Side-chain replacements in a minibinder against a DUF2284 domain-containing protein

The target was a DUF2284 domain-containing protein from the DPANN group.

Target sequence: MILKICPEILEYSKEVQKLCCKKYPQHPKGCPNYAKKEGCPPQPLINEVLDFKQPIYLIYTEFKIGNFARGIKKAHPEWTEKQCYNLRYWQPKARKIQRREEGKAELLFNLTKIIKSPEANGINIDSLFKKLNMPLEWPPRKITRLVSIGGYAI

Starting binder sequence: MLILKIEDKKGNIKELEVQSKESAKKFFEMFREEFLESISKEDYDAIIKAVESGKNMKKPVKLKKSKPSLLSLLDFFTGSGFNKYVSAESFKKQ

A model of the two together, with the target as the first chain:
């Protein structure tokens, strides 16, 4: 799904960048790639990467995680609900769909930059979806959303 | 005018009219992996050569698999899917 958005609805801060690093439960000391790898925090804030005088696009996938988890439970009846919802199993499929949406957006609007990990650039994704009247589920039960921000590089 | 012909597993021919060599090449290169799931590398390379040369291929390219994701990309290219997306985004442009 591709939506043109006003840059004013984007809440972003350095605090969100730090929380992005802590979203890796396999890394209790924080992200091992922090400050070391492209796409990992800290990255420039979104207003330092995209020209806000040009159109900004929200690019997202609604992945039916509930349907996916039920499919896993049928194939593995002995697995727990937590195992069926583990991002290791659903995220690669959802990313493939999201990459296709990113490609379509790039072709439609001749984008020069796509922010594939918006929280690494300080964007508060929960705030964004609340402002769009599309609040995220917490915890995700039926759907989850993968999100990118497209536009034109400074 | 270059027209690429893609034949699905039911024998239906989808005609892809190439309006811009640059745009068409970018499309097929961007979705290379999706195409390779449904056509041979040889057929993919032949499509790229046809786009670059502007010369029509002698035979339709046959899909090995009619995956919904690829059929959606073909619809996107022909403008029926593209027009659907553009119209929705134009409505939300403000």
């Amino acid at each position: 799904m591709i939506l043109k958005i006003c840059p004013e609805i984007l809440e972003y801060s350095k605090e969100v960048q730090k929380l992005c690093c802590k979203k890796y439960p396999q890394h209790p000391k924080g992200c091992p790639n922090y400050a070391k790898k492209e796409g990992c925090p800290p990255q420039p804030l979104i207003n330092e990467v995209l020209d806000f005088k040009q159109p900004i696009y929200l690019i997202y996938t609604e992945f039916k995680i509930g349907n996916f988890a039920r499919g896993i439970k049928k194939a593995h009846p002995e697995w727990t609900e937590k195992q069926c919802y583990n991002l290791r199993y659903w995220q690669p499929k959802a990313r493939k769909i999201q990459r296709r949406e990113e490609g379509k957006a790039e072709l439609l609007f001749n984008l020069t930059k796509i922010i594939k990990s918006p929280e690494a650039n300080g964007i508060n994704i929960d705030s964004l979806f609340k402002k769009l009247n599309m609040p995220l589920e917490w915890p995700p039960r039926k759907i989850t959303r993968l999100v990118s921000i497209g536009g034109y590089a400074i | 005018m270059l027209i690429l012909k893609i034949e699905d597993k039911k024998g239906n021919i989808k005609e892809l009219e190439v309006q811009s060599k640059e745009s068409a090449k970018k499309f097929f290169e961007m979705f290379r992996e999706e195409f390779l799931e449904s056509i041979s590398k040889e057929d993919y390379d032949a499509i790229i050569k046809a786009v670059e040369s502007g010369k029509n291929m002698k035979k339709p390219v046959k899909l090995k698999k009619s995956k919904p994701s690829l059929l959606s990309l073909l619809d996107f290219f022909t403008g029926s899917g593209f027009n659907k997306y553009v119209s929705a985004e134009s409505f939300k442009k403000q």

All structures and binding effects described here were computed and would need to be confirmed by experiment.

Trial 1. The starting binder served as the first reference, the best design so far. M30A shortened a methionine in its first helix that lay against target residues G103, E106 and L107. Predicted binding was reduced, and the replacement was discarded. The variant could not be placed reliably on the target. Glycine has no side chain, so G103 leaves room on the target helix that methionine can fill and alanine probably could not.

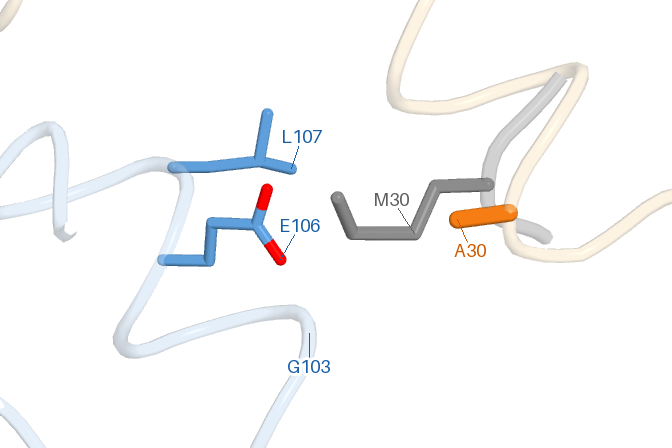
M30A beside target G103, E106 and L107, with the variant overlaid on the reference pose, the old side chain in gray, the new one in orange and target residues in blue. Each close-up shows one of several predicted models, with close polar atoms joined by dashes; only those that persist from model to model count as bonds in the text.

Trial 2. F27V altered a first-helix residue touching target L107, and E89P altered a fourth-helix residue touching target F109. The pair ranked lower than the reference and was dropped. No dependable binding position emerged. Valine offers less nonpolar surface than phenylalanine and proline can disrupt a helix, so either replacement could have been responsible.

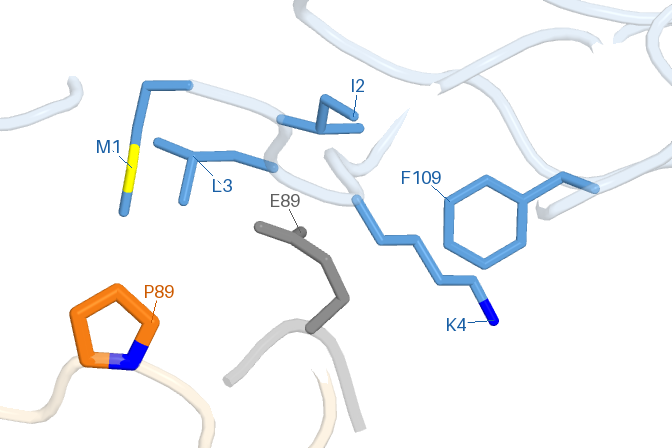
E89P near target M1, I2, L3, K4 and F109, with the variant overlaid on the reference pose.

Trial 3. F82L replaced an aromatic residue in a binder loop that rested on target L108. This was predicted to strengthen binding greatly, and the variant became the reference. The binder shifted, and L82 contacted both L107 and L108. A smaller, more flexible hydrophobic side chain probably fitted these neighboring leucines better than a rigid ring.

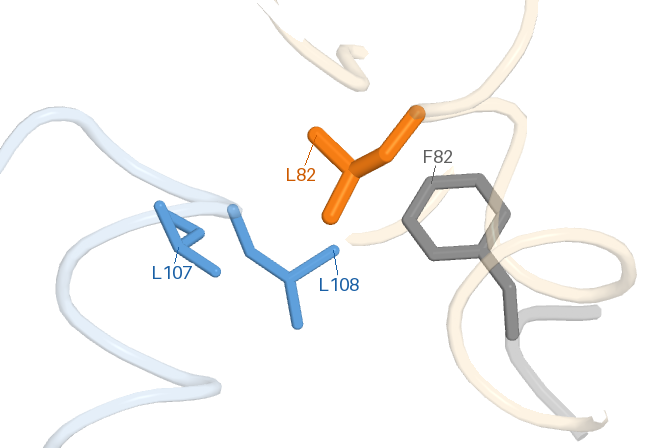
F82L beside target L107 and L108, with the previous binder overlaid on the new pose.

Trial 4. M30E put a charge on the first-helix position that covered target G103, E106 and L107, while L82F restored the ring at the loop position touching L107 and L108. The variant underperformed by a wide margin in silico and was not kept. It adopted a different pose, in which E30 formed a salt bridge with target R99 and F82 lay against target I2 and F109. Both positions had thus left L107. Undoing the previous trial's gain could explain much of the loss, so the effect of M30E remained uncertain.

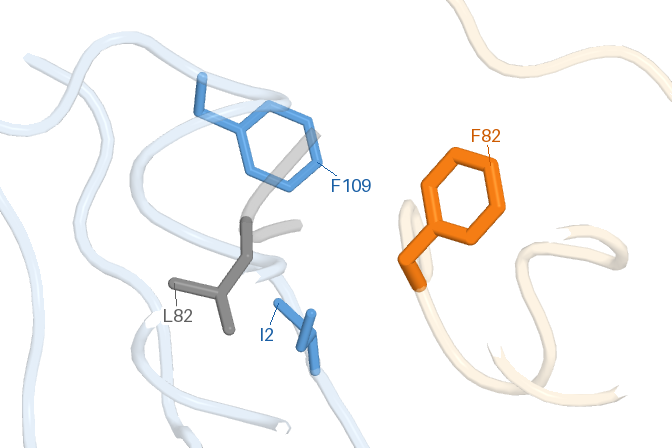
L82F beside target I2 and F109, with the previous binder overlaid on the new pose.

Trial 5. L82I exchanged the loop leucine contacting target L107 and L108 for its isomer. Predicted binding was sharply reduced, and L82 was retained. In the shifted pose, I82 reached only L107, and binder F31 lost contact with target K104. Isoleucine is similarly hydrophobic but branches closer to the backbone, which suggested that shape mattered here.

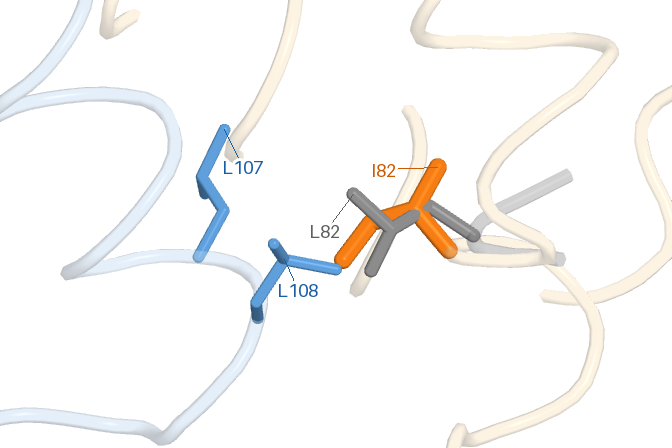
L82I beside target L107 and L108.

Trial 6. E34D shortened a first-helix acid that leaned against target R100, and S72D added an acid in the third helix, where serine had only grazed target K104. The combination ranked higher and was carried forward as the reference. D34 stayed against R100 and also formed a salt bridge with it, whereas D72 had no persistent target contact. The shorter side chain may have positioned its carboxylate better for the arginine. However, D72 could have contributed through longer-range attraction to this basic region, and neither replacement was tested alone.

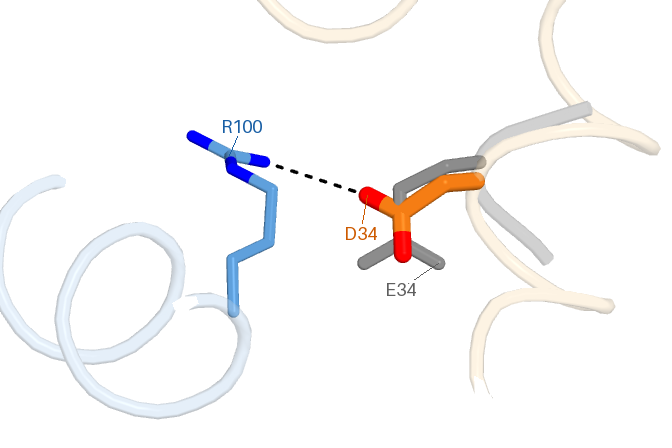
E34D beside target R100.

Trial 7. F31V removed a first-helix ring that spanned target R100, G103, K104 and L107. The replacement was predicted to be highly damaging and was rejected. V31 made no lasting contact with the target. Binder K26 gained a contact with L107, but M30 lost target E106 and D34 no longer lay against R100. The ring had probably filled the space over G103, between L107 and the nonpolar stems of R100 and K104, which valine was too short to do.

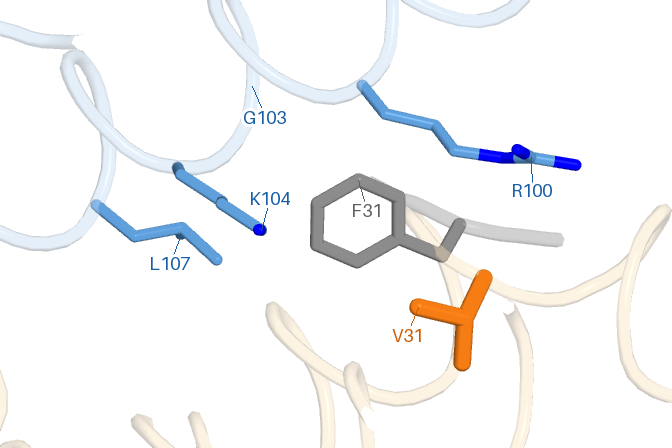
F31V beside target R100, G103, K104 and L107.

Trial 8. M30E was combined with S69E, replacing the methionine over target G103, E106 and L107 and a third-helix serine touching target R100. Together they were predicted to weaken binding severely, and neither was kept. The modelled complex was too uncertain to assign contacts. A carboxylate beside L107 and the acidic E106 would plausibly be unfavorable, although the longer side chain at 69 might also have crowded R100.

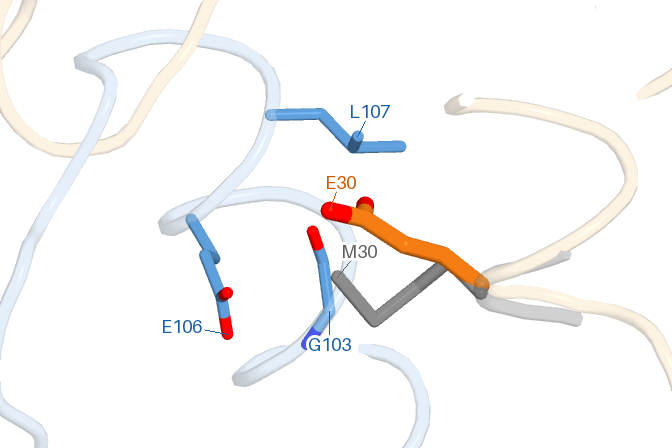
M30E beside target G103, E106 and L107, with the variant overlaid on the reference pose.

Trial 9. F31A removed the ring lying across target R100, G103, K104 and L107, and E89I replaced a fourth-helix residue that now only brushed target L108 and Y152. This design ranked far lower, leaving the reference in place. Its position on the target was unresolved. Loss of the ring was the likelier cause, given the result with valine, but an effect of E89I could not be excluded.

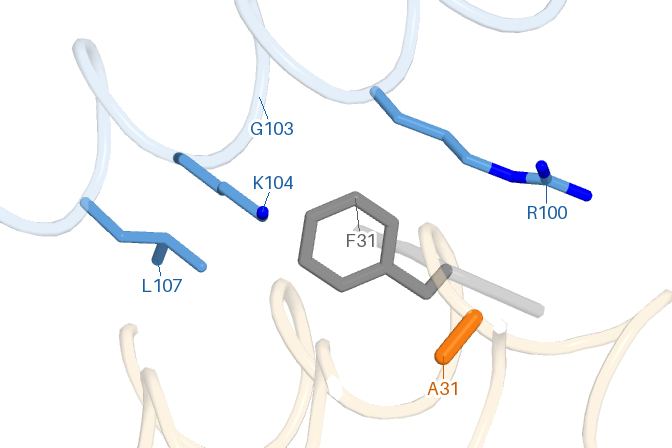
F31A beside target R100, G103, K104 and L107.

Trial 10. F76Y added a hydroxyl to a third-helix ring that sat against target K104 and L108. Despite the small chemical difference, predicted binding was greatly reduced, and F76 was retained. No trustworthy pose was obtained. The site may have lacked either room for the hydroxyl or a partner to hydrogen-bond with it.

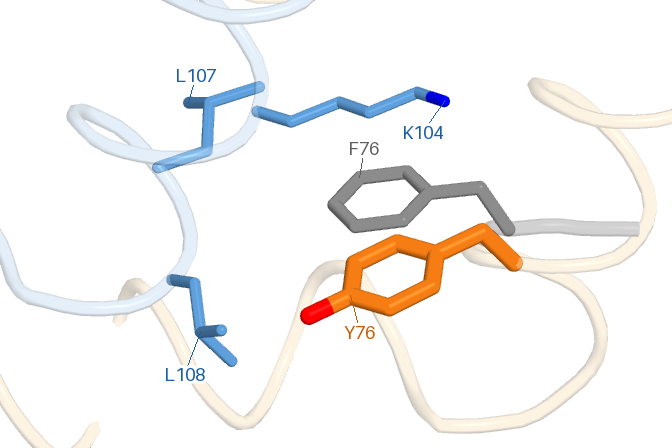
F76Y beside target K104, L107 and L108.

Trial 11. F76R put a long, positively charged side chain in place of the same ring against target K104 and L108. The variant fell far behind the reference in silico and was set aside. Its binding mode could not be established. Arginine would be expected to suit this site poorly, bringing a like charge toward K104 and a polar group toward L108.

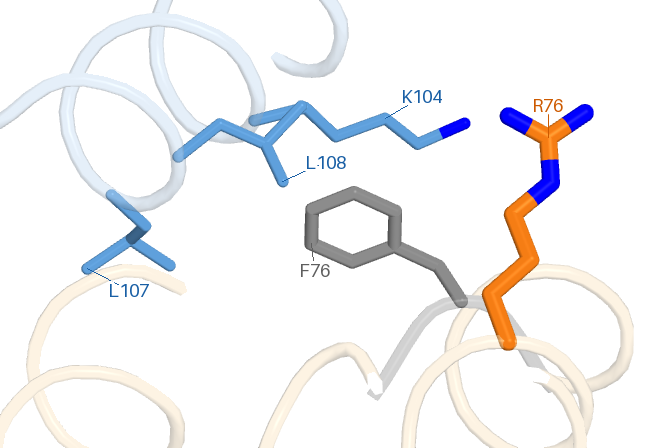
F76R beside target K104, L107 and L108, with the variant overlaid on the reference pose.

Trial 12. F76L substituted a smaller hydrophobic residue for the ring contacting target K104 and L108. It was predicted to weaken binding substantially and was not adopted. L76 still touched both residues, but the binder shifted. Binder K26 gained a salt bridge with E106 and a contact with L107, and binder L73 reached K104, while D34 no longer rested on R100 and L82 lost L107. The contacts alone did not explain the size of the loss. Taken with the tyrosine and arginine results, it suggested that the size and shape of phenylalanine helped seat the binder.

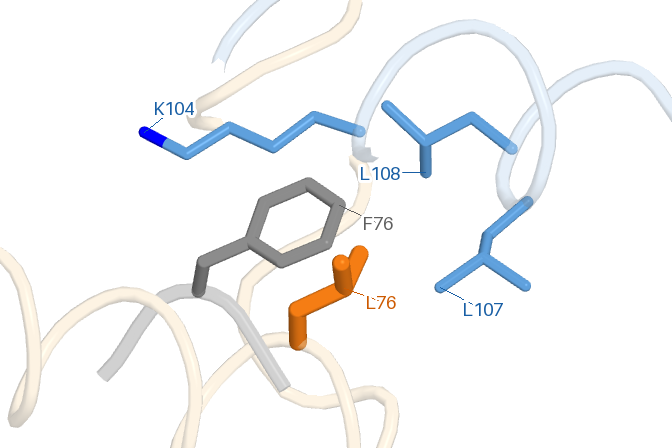
F76L beside target K104, L107 and L108.

Trial 13. E7K reversed a charge on the binder's first strand, at a position with no stable target contact. D34E lengthened the acid that lay against target R100 and formed a salt bridge with it. Predicted binding was reduced, so the reference stood. K7 likewise made no stable contact, and E34 still touched R100 but lacked the salt bridge. This agreed with trial 6 in pointing to aspartate at 34, although the charge reversal could also have played a part.

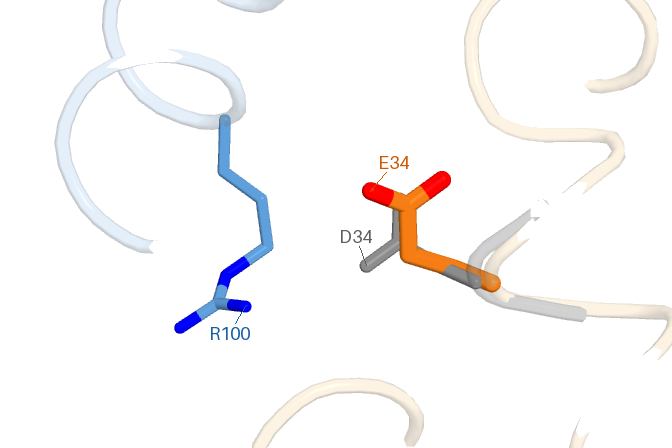
D34E beside target R100.

Trial 14. F31L replaced the ring over target R100, G103, K104 and L107, and E33F placed a ring at a nearby first-helix position that had no regular target contact. The pair was predicted to be very damaging and was discarded. The variant had no well-defined placement. Leucine may have covered the site less fully than phenylalanine, and the new ring evidently did not rescue the design, but their separate effects were unknown.

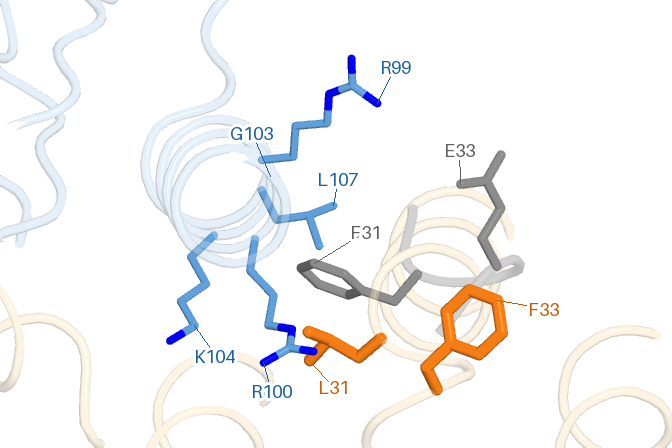
F31L and E33F near target R99, R100, G103, K104 and L107.

Trial 15. F31P introduced proline into the first helix, in place of the ring contacting target R100, G103, K104 and L107. The design ranked much lower and went no further. No reliable arrangement of the complex was found. Besides removing the ring's broad surface, proline cannot donate a backbone hydrogen bond and may have distorted the helix carrying M30 and D34.

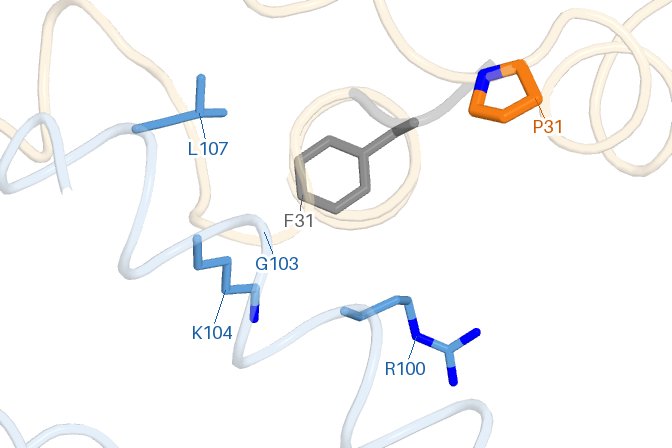
F31P beside target R100, G103, K104 and L107, with the variant overlaid on the reference pose.

Trial 16. A88R enlarged a fourth-helix alanine that touched target L108 and shared a backbone-to-backbone hydrogen bond with it. The variant underperformed in silico, and A88 was kept. The pose shifted, and R88 made its backbone hydrogen bond with target K4 instead. Binder F76 gained a contact with L107, while L82 lost its own. A small side chain had probably allowed the close approach to L108, which bulky, charged arginine hindered.

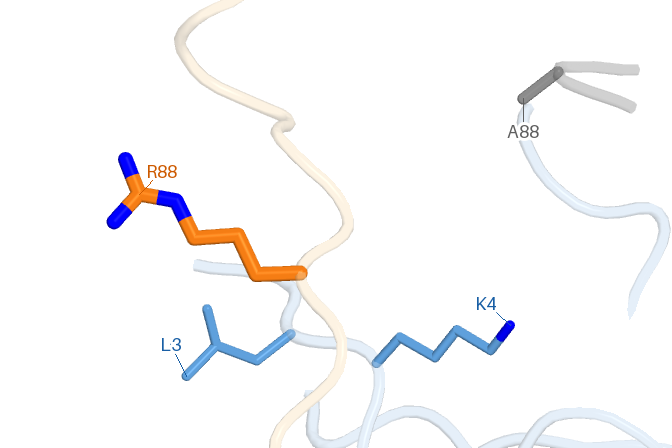
A88R near target L3 and K4, with the previous binder overlaid on the new pose.

Trial 17. F31T replaced the ring spanning target R100, G103, K104 and L107, and L73Q replaced a third-helix leucine that also rested on R100. Predicted binding was markedly reduced, and both were rejected. The binder's location remained uncertain. Each replacement exchanged a hydrophobic side chain for a polar one and probably weakened packing around the stem of R100. The earlier results at 31 suggested that F31T might suffice, so the importance of L73 was not established.

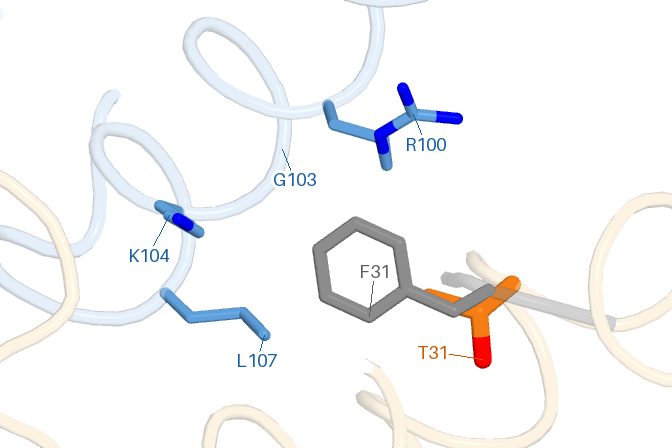
F31T beside target R100, G103, K104 and L107, with the variant overlaid on the reference pose.

Trial 18. F31L, at the position facing target R100, G103, K104 and L107, was paired with E89Q, which neutralized a fourth-helix residue only lightly touching target L108 and Y152. The design ranked far below the reference and was not retained. Again, no credible pose resulted. Leucine at 31 had now accompanied a large loss with two different partners, making removal of the ring the simplest explanation, although F31L was never tested alone.

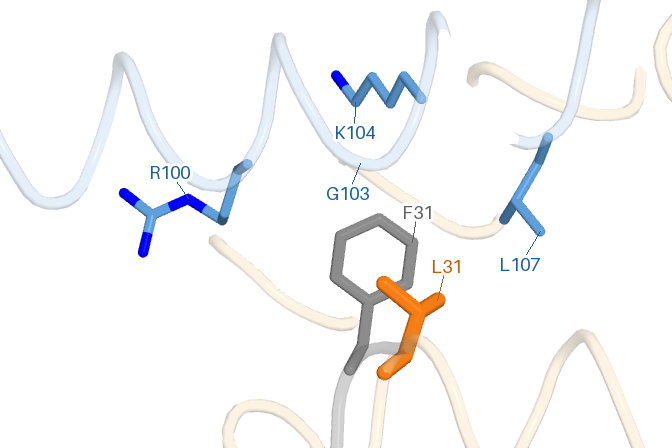
F31L beside target R100, G103, K104 and L107, with the variant overlaid on the reference pose.

The best design overall came from trial 6 and carried E34D, S72D and F82L. It ranked far higher than the starting binder, and its interface was predicted with confidence.

Final binder sequence: MLILKIEDKKGNIKELEVQSKESAKKFFEMFREDFLESISKEDYDAIIKAVESGKNMKKPVKLKKSKPSLLDLLDFFTGSGLNKYVSAESFKKQ

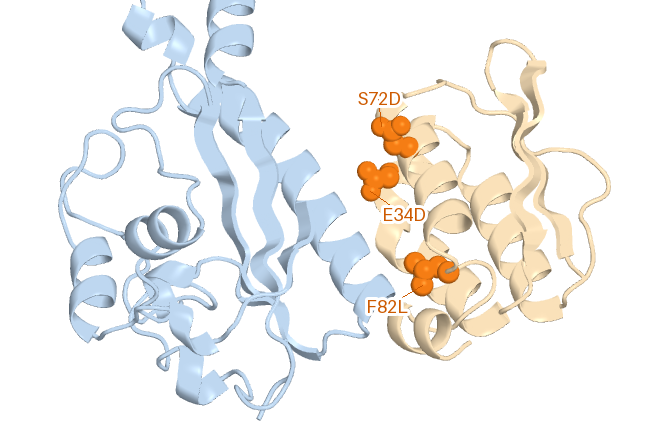
The whole final complex, with the target in pale blue, the binder in pale orange and side chains that differ from the start as orange spheres.

The predictions favored a binder that covered the target's helical surface from R100 to L108 with closely fitting hydrophobic side chains. They preferred phenylalanine at binder position 31, across R100, G103, K104 and L107, and at 76, against K104 and L108. Methionine at 30 suited the surface over G103, E106 and L107. At loop position 82, leucine beside L107 was preferred to both phenylalanine and isoleucine, and a small alanine at 88 suited the backbone hydrogen bond with L108. Binder F27 against L107, and S69 and L73 against R100, added packing, but were changed only alongside other replacements.

At the basic end of the site, the predictions favored aspartate at 34 for a salt bridge with target R100, though its effect was not separated from those of accompanying replacements. Binder E37 paired with target K96, and binder K67 placed a like charge near that lysine, but neither was varied. The results argued against shrinking the side chains at 30, 31 or 76, adding polarity or charge to the hydrophobic contacts, placing proline in the interface helices, or putting a bulky residue at 88. Even conservative replacements at 76 and 82 greatly reduced predicted binding, so hydrophobicity appeared to need the matching shape.